Scientist: The target is a metallopeptidase domain-containing protein from Halomonas: MKSKNAQNDQLVCDLYGEGVITKQKNLWQSDRHVWNTEQPATAFLAKQLQIKVATTSNVPTASTDGRFIHVNPLWGESLDETTRRFMQAHLVWHCAAGHFRPAPGRENRRWHLACDHEVNVVLMMQGFEMPSQAVLFPACIGKSLIDVYTWLADHPLLGEEVSLDKLLWQADGSGHEEDEIKPLSESSLAQFWQQQAREVVHRYFDTSYLRPLVTSWLSKRW

The starting design is an 84-residue minibinder: RIRIIFRILIEALADMMDNQLDDDSIESNREYIEQILEFIVSVSYDDDDDDDDDDDFVELIIRLYRFVRRKLPRRARRRYILDR

Computed backbone of the complex, before any changes:
């Protein structure tokens, strides 16, 4: 117990050292600064979310609850710049779409995959580079979220379709540890993101920074 | 109408993602999609009437094809190497 646990504890401390946490926080914040010129609609939405890089065990990759983006720093070290930017944008646009809202009575894995497809089509339209593992179902282009969810019941996935993120708000209070800032109520959070979606449309309507199909899609989400 | 062509392309792309197609069907679909994409791109660039929704659909289809093709060449490349 003593020497083996001390070695394991020191290895965990070395892996999650303060330098790696700071590096990851700086990288994810830098993505937003780059977007000020290349993806300013995404940058506007992203700055509504606070980045938390932490060693807590509930997030194996990255997640959002509509207030925070949580990043596992070990997983973050495995990403290249393009994949990291896709992942942050993916989480941001989940919030803009209101995907953190509860979906009672729906099968969680299938619902999350349908939400991922919807966001990833948006990211494709906005010009983000898509990693090959991104969830996207070509047969579902043009389908609503509910129709994609229904379609997936009749087209079971070969066991390799896996979401790259977690949506923490979908669980009924099964969310996060005590070190998180207390989240807004669901209705307050929904009103906040509806307002951000309206504002991003207002700012970037009729510009090259927000594609017309994305504008239409945002309007239908809310 | 160009919306009908978009649906045909989306269905062909969905068929290419189906892992149950054989390699000859995948290659025929790829060739078919590229011919239709080349035609749509030429028509879109010649038409100065700026229908923003049609231009967005063209761009979406091009990006979707690139995404599907990236998955497909890896699978087809493996089979091509093994068949040599």
């Amino acid at each position: 117990m003593k020497s083996k646990n001390a070695q394991n504890d020191q290895l965990v401390c070395d892996l999650y050292g303060e330098g790696v946490i700071t590096k990851q926080k700086n990288l994810w914040q830098s993505d937003r600064h780059v977007w000020n010129t290349e993806q300013p609609a995404t940058a506007f939405l992203a700055k509504q979310l606070q980045i938390k890089v932490a060693t807590t065990s509930n997030v194996p990759t990255a997640s959002t609850d509509g207030r925070f983006i949580h990043v596992n720093p070990l997983w973050g070290e495995s990403l290249d710049e393009t994949t990291r930017r896709f992942m942050q944008a993916h989480l941001v646009w989940h919030c803009a779409a209101g995907h953190f809202r509860p979906a009672p009575g729906r099968e969680n894995r299938r619902w999350h995959l349908a939400c991922d497809h919807e966001v990833n089509v948006v990211l494709m339209m906005q010009g983000f580079e898509m990693p090959s593992q991104a969830v996207l179902f070509p047969a579902c282009i043009g389908k609503s979220l509910i129709d994609v969810y229904t379609w997936l019941a009749d087209h079971p996935l070969l066991g390799e379709e896996v979401s790259l993120d977690k949506l923490l708000w979908q669980a009924d209070g099964s969310g996060h540890e005590e070190d998180e800032i207390k989240p807004l109520s669901e209705s307050s959070l929904a009103q906040f993101w509806q307002q951000q979606a309206r504002e991003v449309v207002h700012r970037y309507f009729d510009t090259s920074y927000l594609r017309p199909l994305v504008t239409s899609w945002l309007s239908k989400r809310w | 109408r160009i919306r009908i062509i978009f649906r045909i392309l989306i269905e062909a792309l969905a068929d290419m993602m189906d892992n149950q197609l054989d390699d000859d069907s995948i290659e025929s679909n790829r060739e078919y999609i590229e011919q239709i994409l080349e035609f749509i791109v030429s028509v879109s660039y010649d038409d100065d009437d700026d229908d923003d929704d049609d231009d967005d659909f063209v761009e979406l289809i091009i990006r979707l094809y690139r995404f599907v093709r990236r998955k497909l060449p890896r699978r087809a490349r493996r089979r091509y190497i093994l068949d040599r």

How does it sit?

Colleague: Every structure and binding outcome here is computed, not measured. The binder's first helix lays I10, A14 and M17 against target P138, A139 and I141. Its third helix covers target M124, M125 and M130 with L60, L64 and F67, while D56 forms a salt bridge with target R211.

Scientist: Binder L13 only grazes target P138. Is L13A likely to gain or lose affinity?

Colleague: Likely to lose it. No reliable pose emerges, and so light a contact hardly explains the loss. Leucine may help support the binder's own fold.

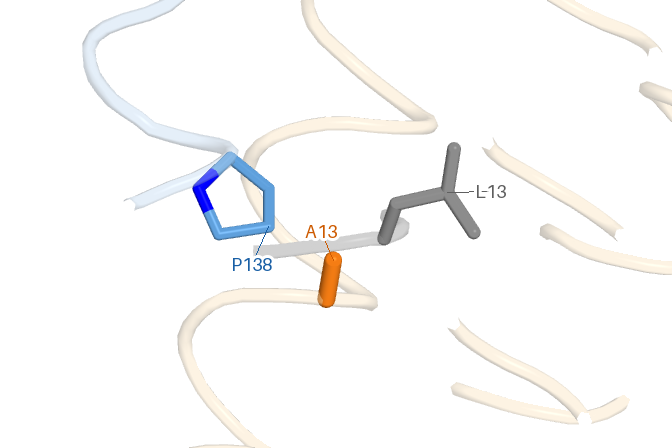
L13A near target P138, with the old side chain gray, the new one orange and target residues blue. Here and below, any dashes link polar atoms that lie close in one sampled model; the description keeps to bonds found in a majority of the models.

Scientist: Binder I10 touches target I141, F57 touches L213, and L64 touches M124 and P138. Do I10W, F57Y and L64F together strengthen binding?

Colleague: No, predicted binding gets much weaker, and the placement is uncertain. Each side chain grows, so crowding is plausible, but none can be singled out.

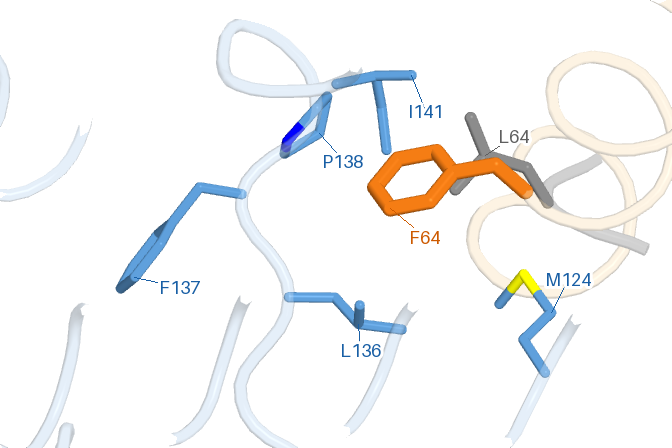
L64F with target M124, L136, F137, P138 and I141.

Scientist: Binder A14 rests on target P138 and A139, and D53 brushes P212 and L213. D56 lies against both of those, pairs with R211 and hydrogen-bonds to the L213 backbone. Say whether A14M, D53E and D56G raise binding.

Colleague: They don't; they lower predicted binding sharply, leaving no dependable pose. Glycine cannot form the salt bridge and tends to destabilize helices, though the other replacements may contribute.

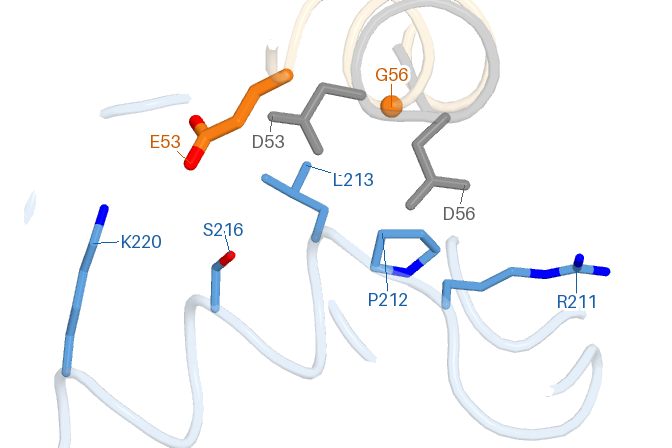
D56G and D53E with target R211, P212, L213, S216 and K220.

Scientist: Binder D52 touches target P212 and sits near the like-charged D206. Would D52F gain or lose affinity?

Colleague: It is expected to lose a great deal, with no trustworthy pose to show why. Removing a repulsion sounds helpful, but a large hydrophobic ring may not suit this spot.

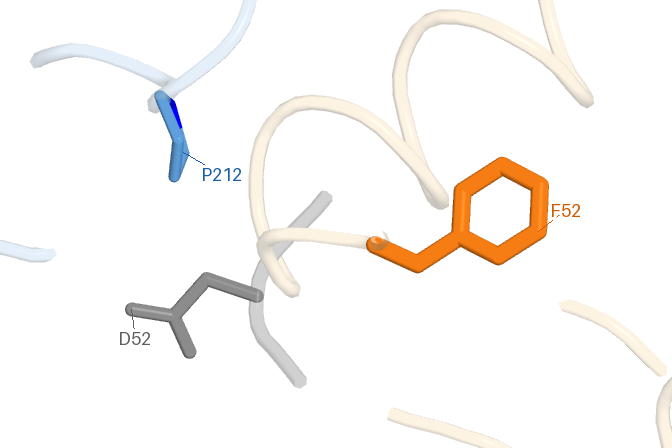
D52F, laid onto the parent's pose, beside target P212.

Scientist: Binder L13 and M17 meet target P138, and D56 pairs with R211. Does combining L13M, M17R and D56I strengthen binding?

Colleague: No, modelled binding is far weaker, and the pose is unresolved. Losing the acid or bringing a charge against proline could each be costly.

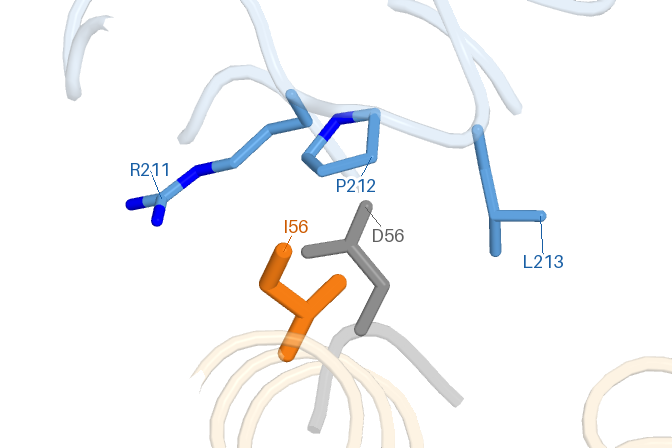
D56I with target R211, P212 and L213.

Scientist: Back to binder L13, at the edge of target P138. Does L13W raise binding?

Colleague: It lowers it greatly in the prediction, with no credible pose. Since alanine also loses, this position may need something close to leucine's size and shape.

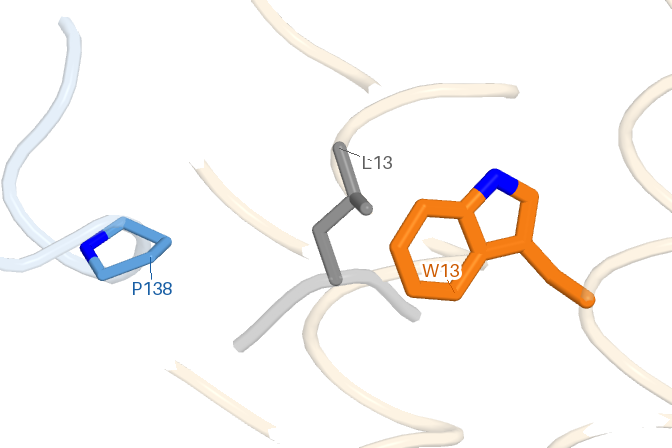
L13W, laid onto the parent's pose, beside target P138.

Scientist: Binder A14 contacts target P138 and A139, D52 contacts P212, and R70 hydrogen-bonds to the M130 backbone. Assess A14W, D52L and R70M together.

Colleague: Likely to lose affinity, and the docking is uncertain. Methionine cannot donate arginine's side-chain hydrogen bond, but the added bulk at 14 or lost acid at 52 could matter too.

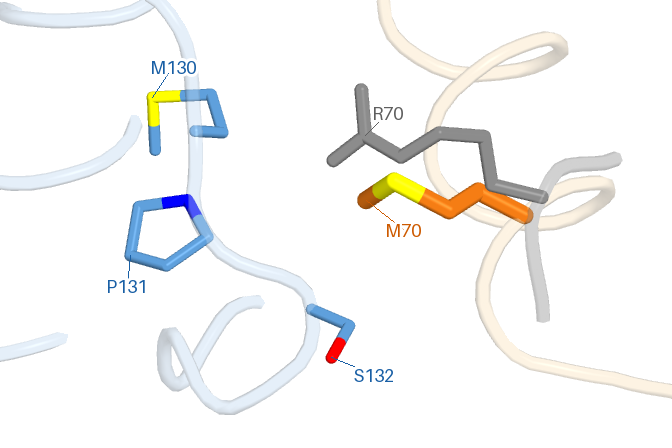
R70M with target M130, P131 and S132.

Scientist: Binder I10 lies against target I141. Does I10L strengthen binding?

Colleague: Yes, predicted binding strengthens, and this becomes the parent. L10 reaches target P138 as well as I141. Binder F57 now meets I141, L60 meets V121, and K71 hydrogen-bonds to the S132 backbone, while A14 eases off P138. Leucine branches farther from the backbone, which may let both helices settle better.

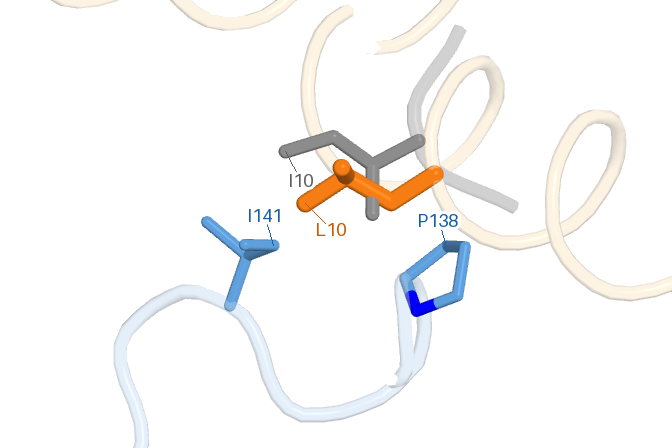
I10L with target P138 and I141.

Scientist: In this parent, binder L64 nestles against target M124, L136 and P138. Say whether L64Y raises binding.

Colleague: It doesn't; computed binding falls steeply. Tyrosine keeps the same partners, while binder M17 loses P138 and F67 gains S132. That hardly explains so large a drop, though a bulky ring and hydroxyl may fit this hydrophobic patch poorly.

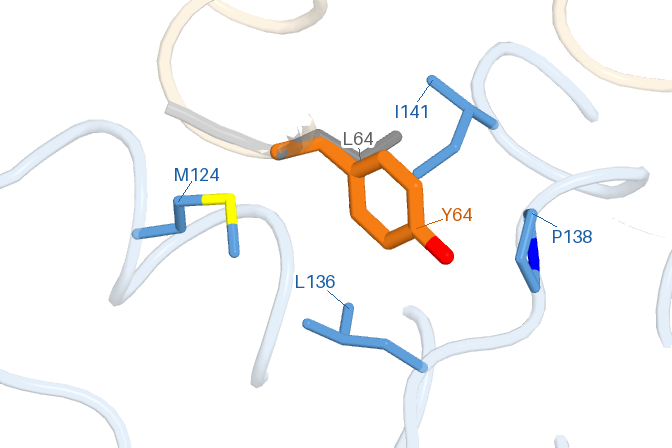
L64Y with target M124, L136, P138 and I141.

Scientist: Binder Q20 is in a loop, with no lasting target contact. Is Q20R likely to gain or lose affinity?

Colleague: Likely neither; affinity probably holds. Arginine finds no steady partner either, although binder F67 picks up target S132. The parent stays.

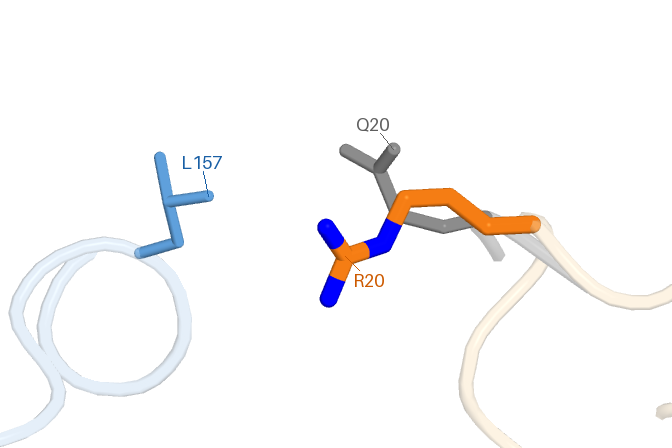
Q20R near target L157.

Scientist: Binder F67 covers target M124, M130, A134 and L136. Does F67Y strengthen binding?

Colleague: No, predicted binding stays about the same, so it isn't kept. Tyrosine hydrogen-bonds to the backbone of P131, S132 and A134 but gives up packing against A134 and L136. The gains and losses may cancel.

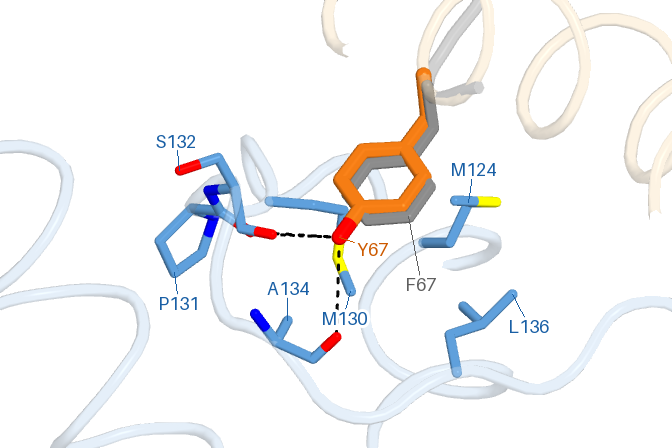
F67Y with target M124, M130, P131, S132, A134 and L136.

Scientist: Take that same F67, along with binder E38, which stays clear of the target in the second helix. Do E38P and F67W raise binding?

Colleague: They do in the model, and both carry forward. W67 keeps phenylalanine's partners, adds target S132, and hydrogen-bonds to the backbone of M130 and P131. Tryptophan offers a broad ring and a hydrogen-bond donor together, which may suit this loop. P38 makes no steady contact, but its share cannot be separated.

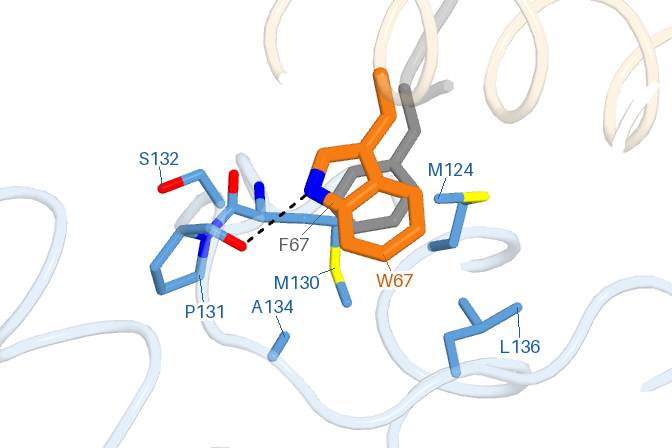
F67W with target M124, M130, P131, S132, A134 and L136.

Scientist: Binder N19 has no regular target partner, while D56 holds target R211 and the L213 backbone. Assess N19D with D56W.

Colleague: Likely to lose affinity. W56 touches R211 and P212 but loses the salt bridge and its hold on L213, and binder L60 leaves V121. D19 remains unengaged. The missing acid at 56 is the likelier cause, though it isn't isolated.

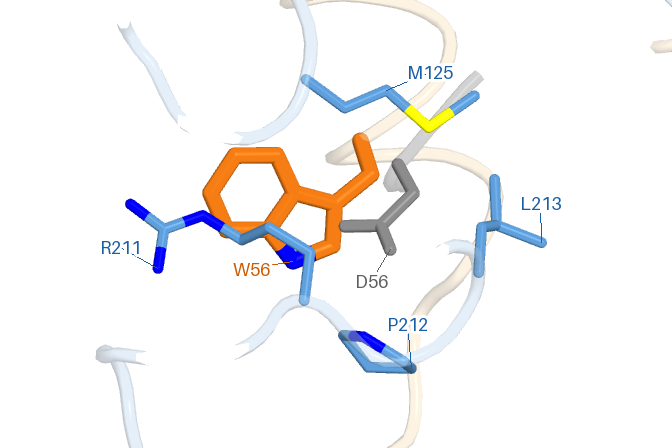
D56W with target M125, R211, P212 and L213.

Scientist: Binder R7 hydrogen-bonds to the backbone of target A139 and I141. L10 touches I141, and F57 touches I141 and L213. Do R7K, L10K and F57I strengthen binding?

Colleague: No, predicted binding gets weaker. K7 loses those bonds and I57 only skims L213, though K10 meets P138 and bonds to the I141 backbone. Binder F6 and L64 gain I141, but L60 loses V121, and W67 loses S132 and its M130 bond. The new contacts apparently cannot make up for the losses.

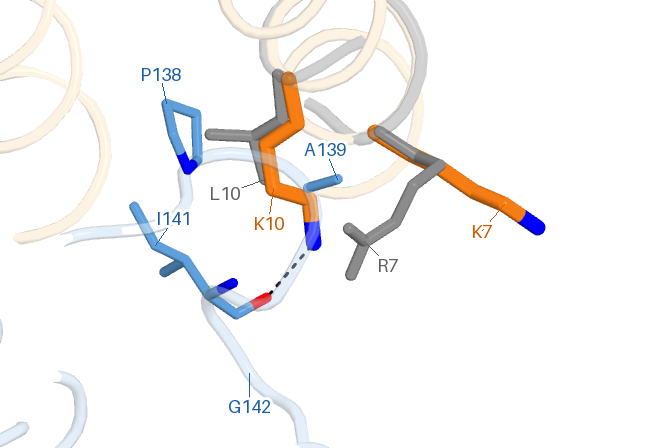
L10K and R7K with target P138, A139, I141 and G142.

Scientist: Binder D56 lies along target R211, P212 and L213, with its salt bridge and backbone bond. Say whether D56E raises binding.

Colleague: It doesn't; predicted binding is flat, and the parent stands. Glutamate preserves all those interactions, suggesting that charge matters more here than exact length.

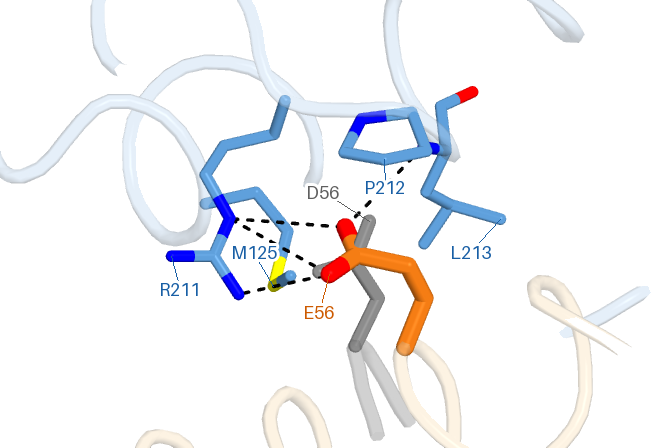
D56E with target M125, R211, P212 and L213.

Scientist: Binder A14 now only brushes target P138 and A139, N19 is unengaged, and D56 pairs with R211. Would A14Q, N19G and D56E gain or lose affinity?

Colleague: Likely to gain, and all are kept. Q14 lies against target F137, P138, A139 and W151 and hydrogen-bonds to the A139 backbone. G19 has no steady contact. E56 keeps the salt bridge without the L213 hydrogen bond, while binder L60 loses V121 and W67 loses S132. Since D56E alone changes little, glutamine's reach and polar tip are a plausible explanation, although N19G may contribute.

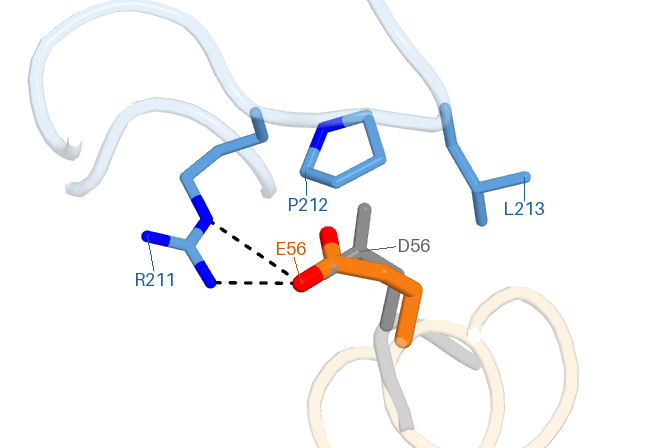
D56E with target R211, P212 and L213.

Scientist: Which design is best overall?

Colleague: That one, carrying I10L, A14Q, N19G, E38P, D56E and F67W. It has a confidently modelled interface and is predicted to bind far better than the start: RIRIIFRILLEALQDMMDGQLDDDSIESNREYIEQILPFIVSVSYDDDDDDDDDDEFVELIIRLYRWVRRKLPRRARRRYILDR

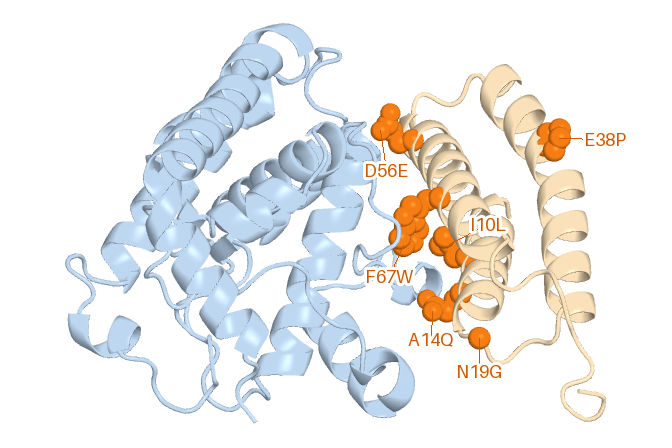
The final complex, with the target pale blue, the binder pale orange and side chains that differ from the start as orange spheres.

Scientist: So what does this target want from a binder?

Colleague: The predictions favor a hydrophobic center over target M124, M125, P138 and I141, supplied by binder leucines at 10, 13, 60 and 64 and by M17, with F57 against target L213. Around it, the best design bonds to the target's backbone through R7, Q14, R63, W67, R70 and K71. Position 56 appears to want an acid facing target R211, and 67 an aromatic ring. Tryptophan at 67 and glutamine at 14 look promising, though each arrives with other replacements.

The predictions argue against alanine or tryptophan at 13, phenylalanine at 52 and tyrosine at 64. Less certainly, since those designs carry several replacements, they discourage removing the acid at 56 or putting lysine at 7 and 10.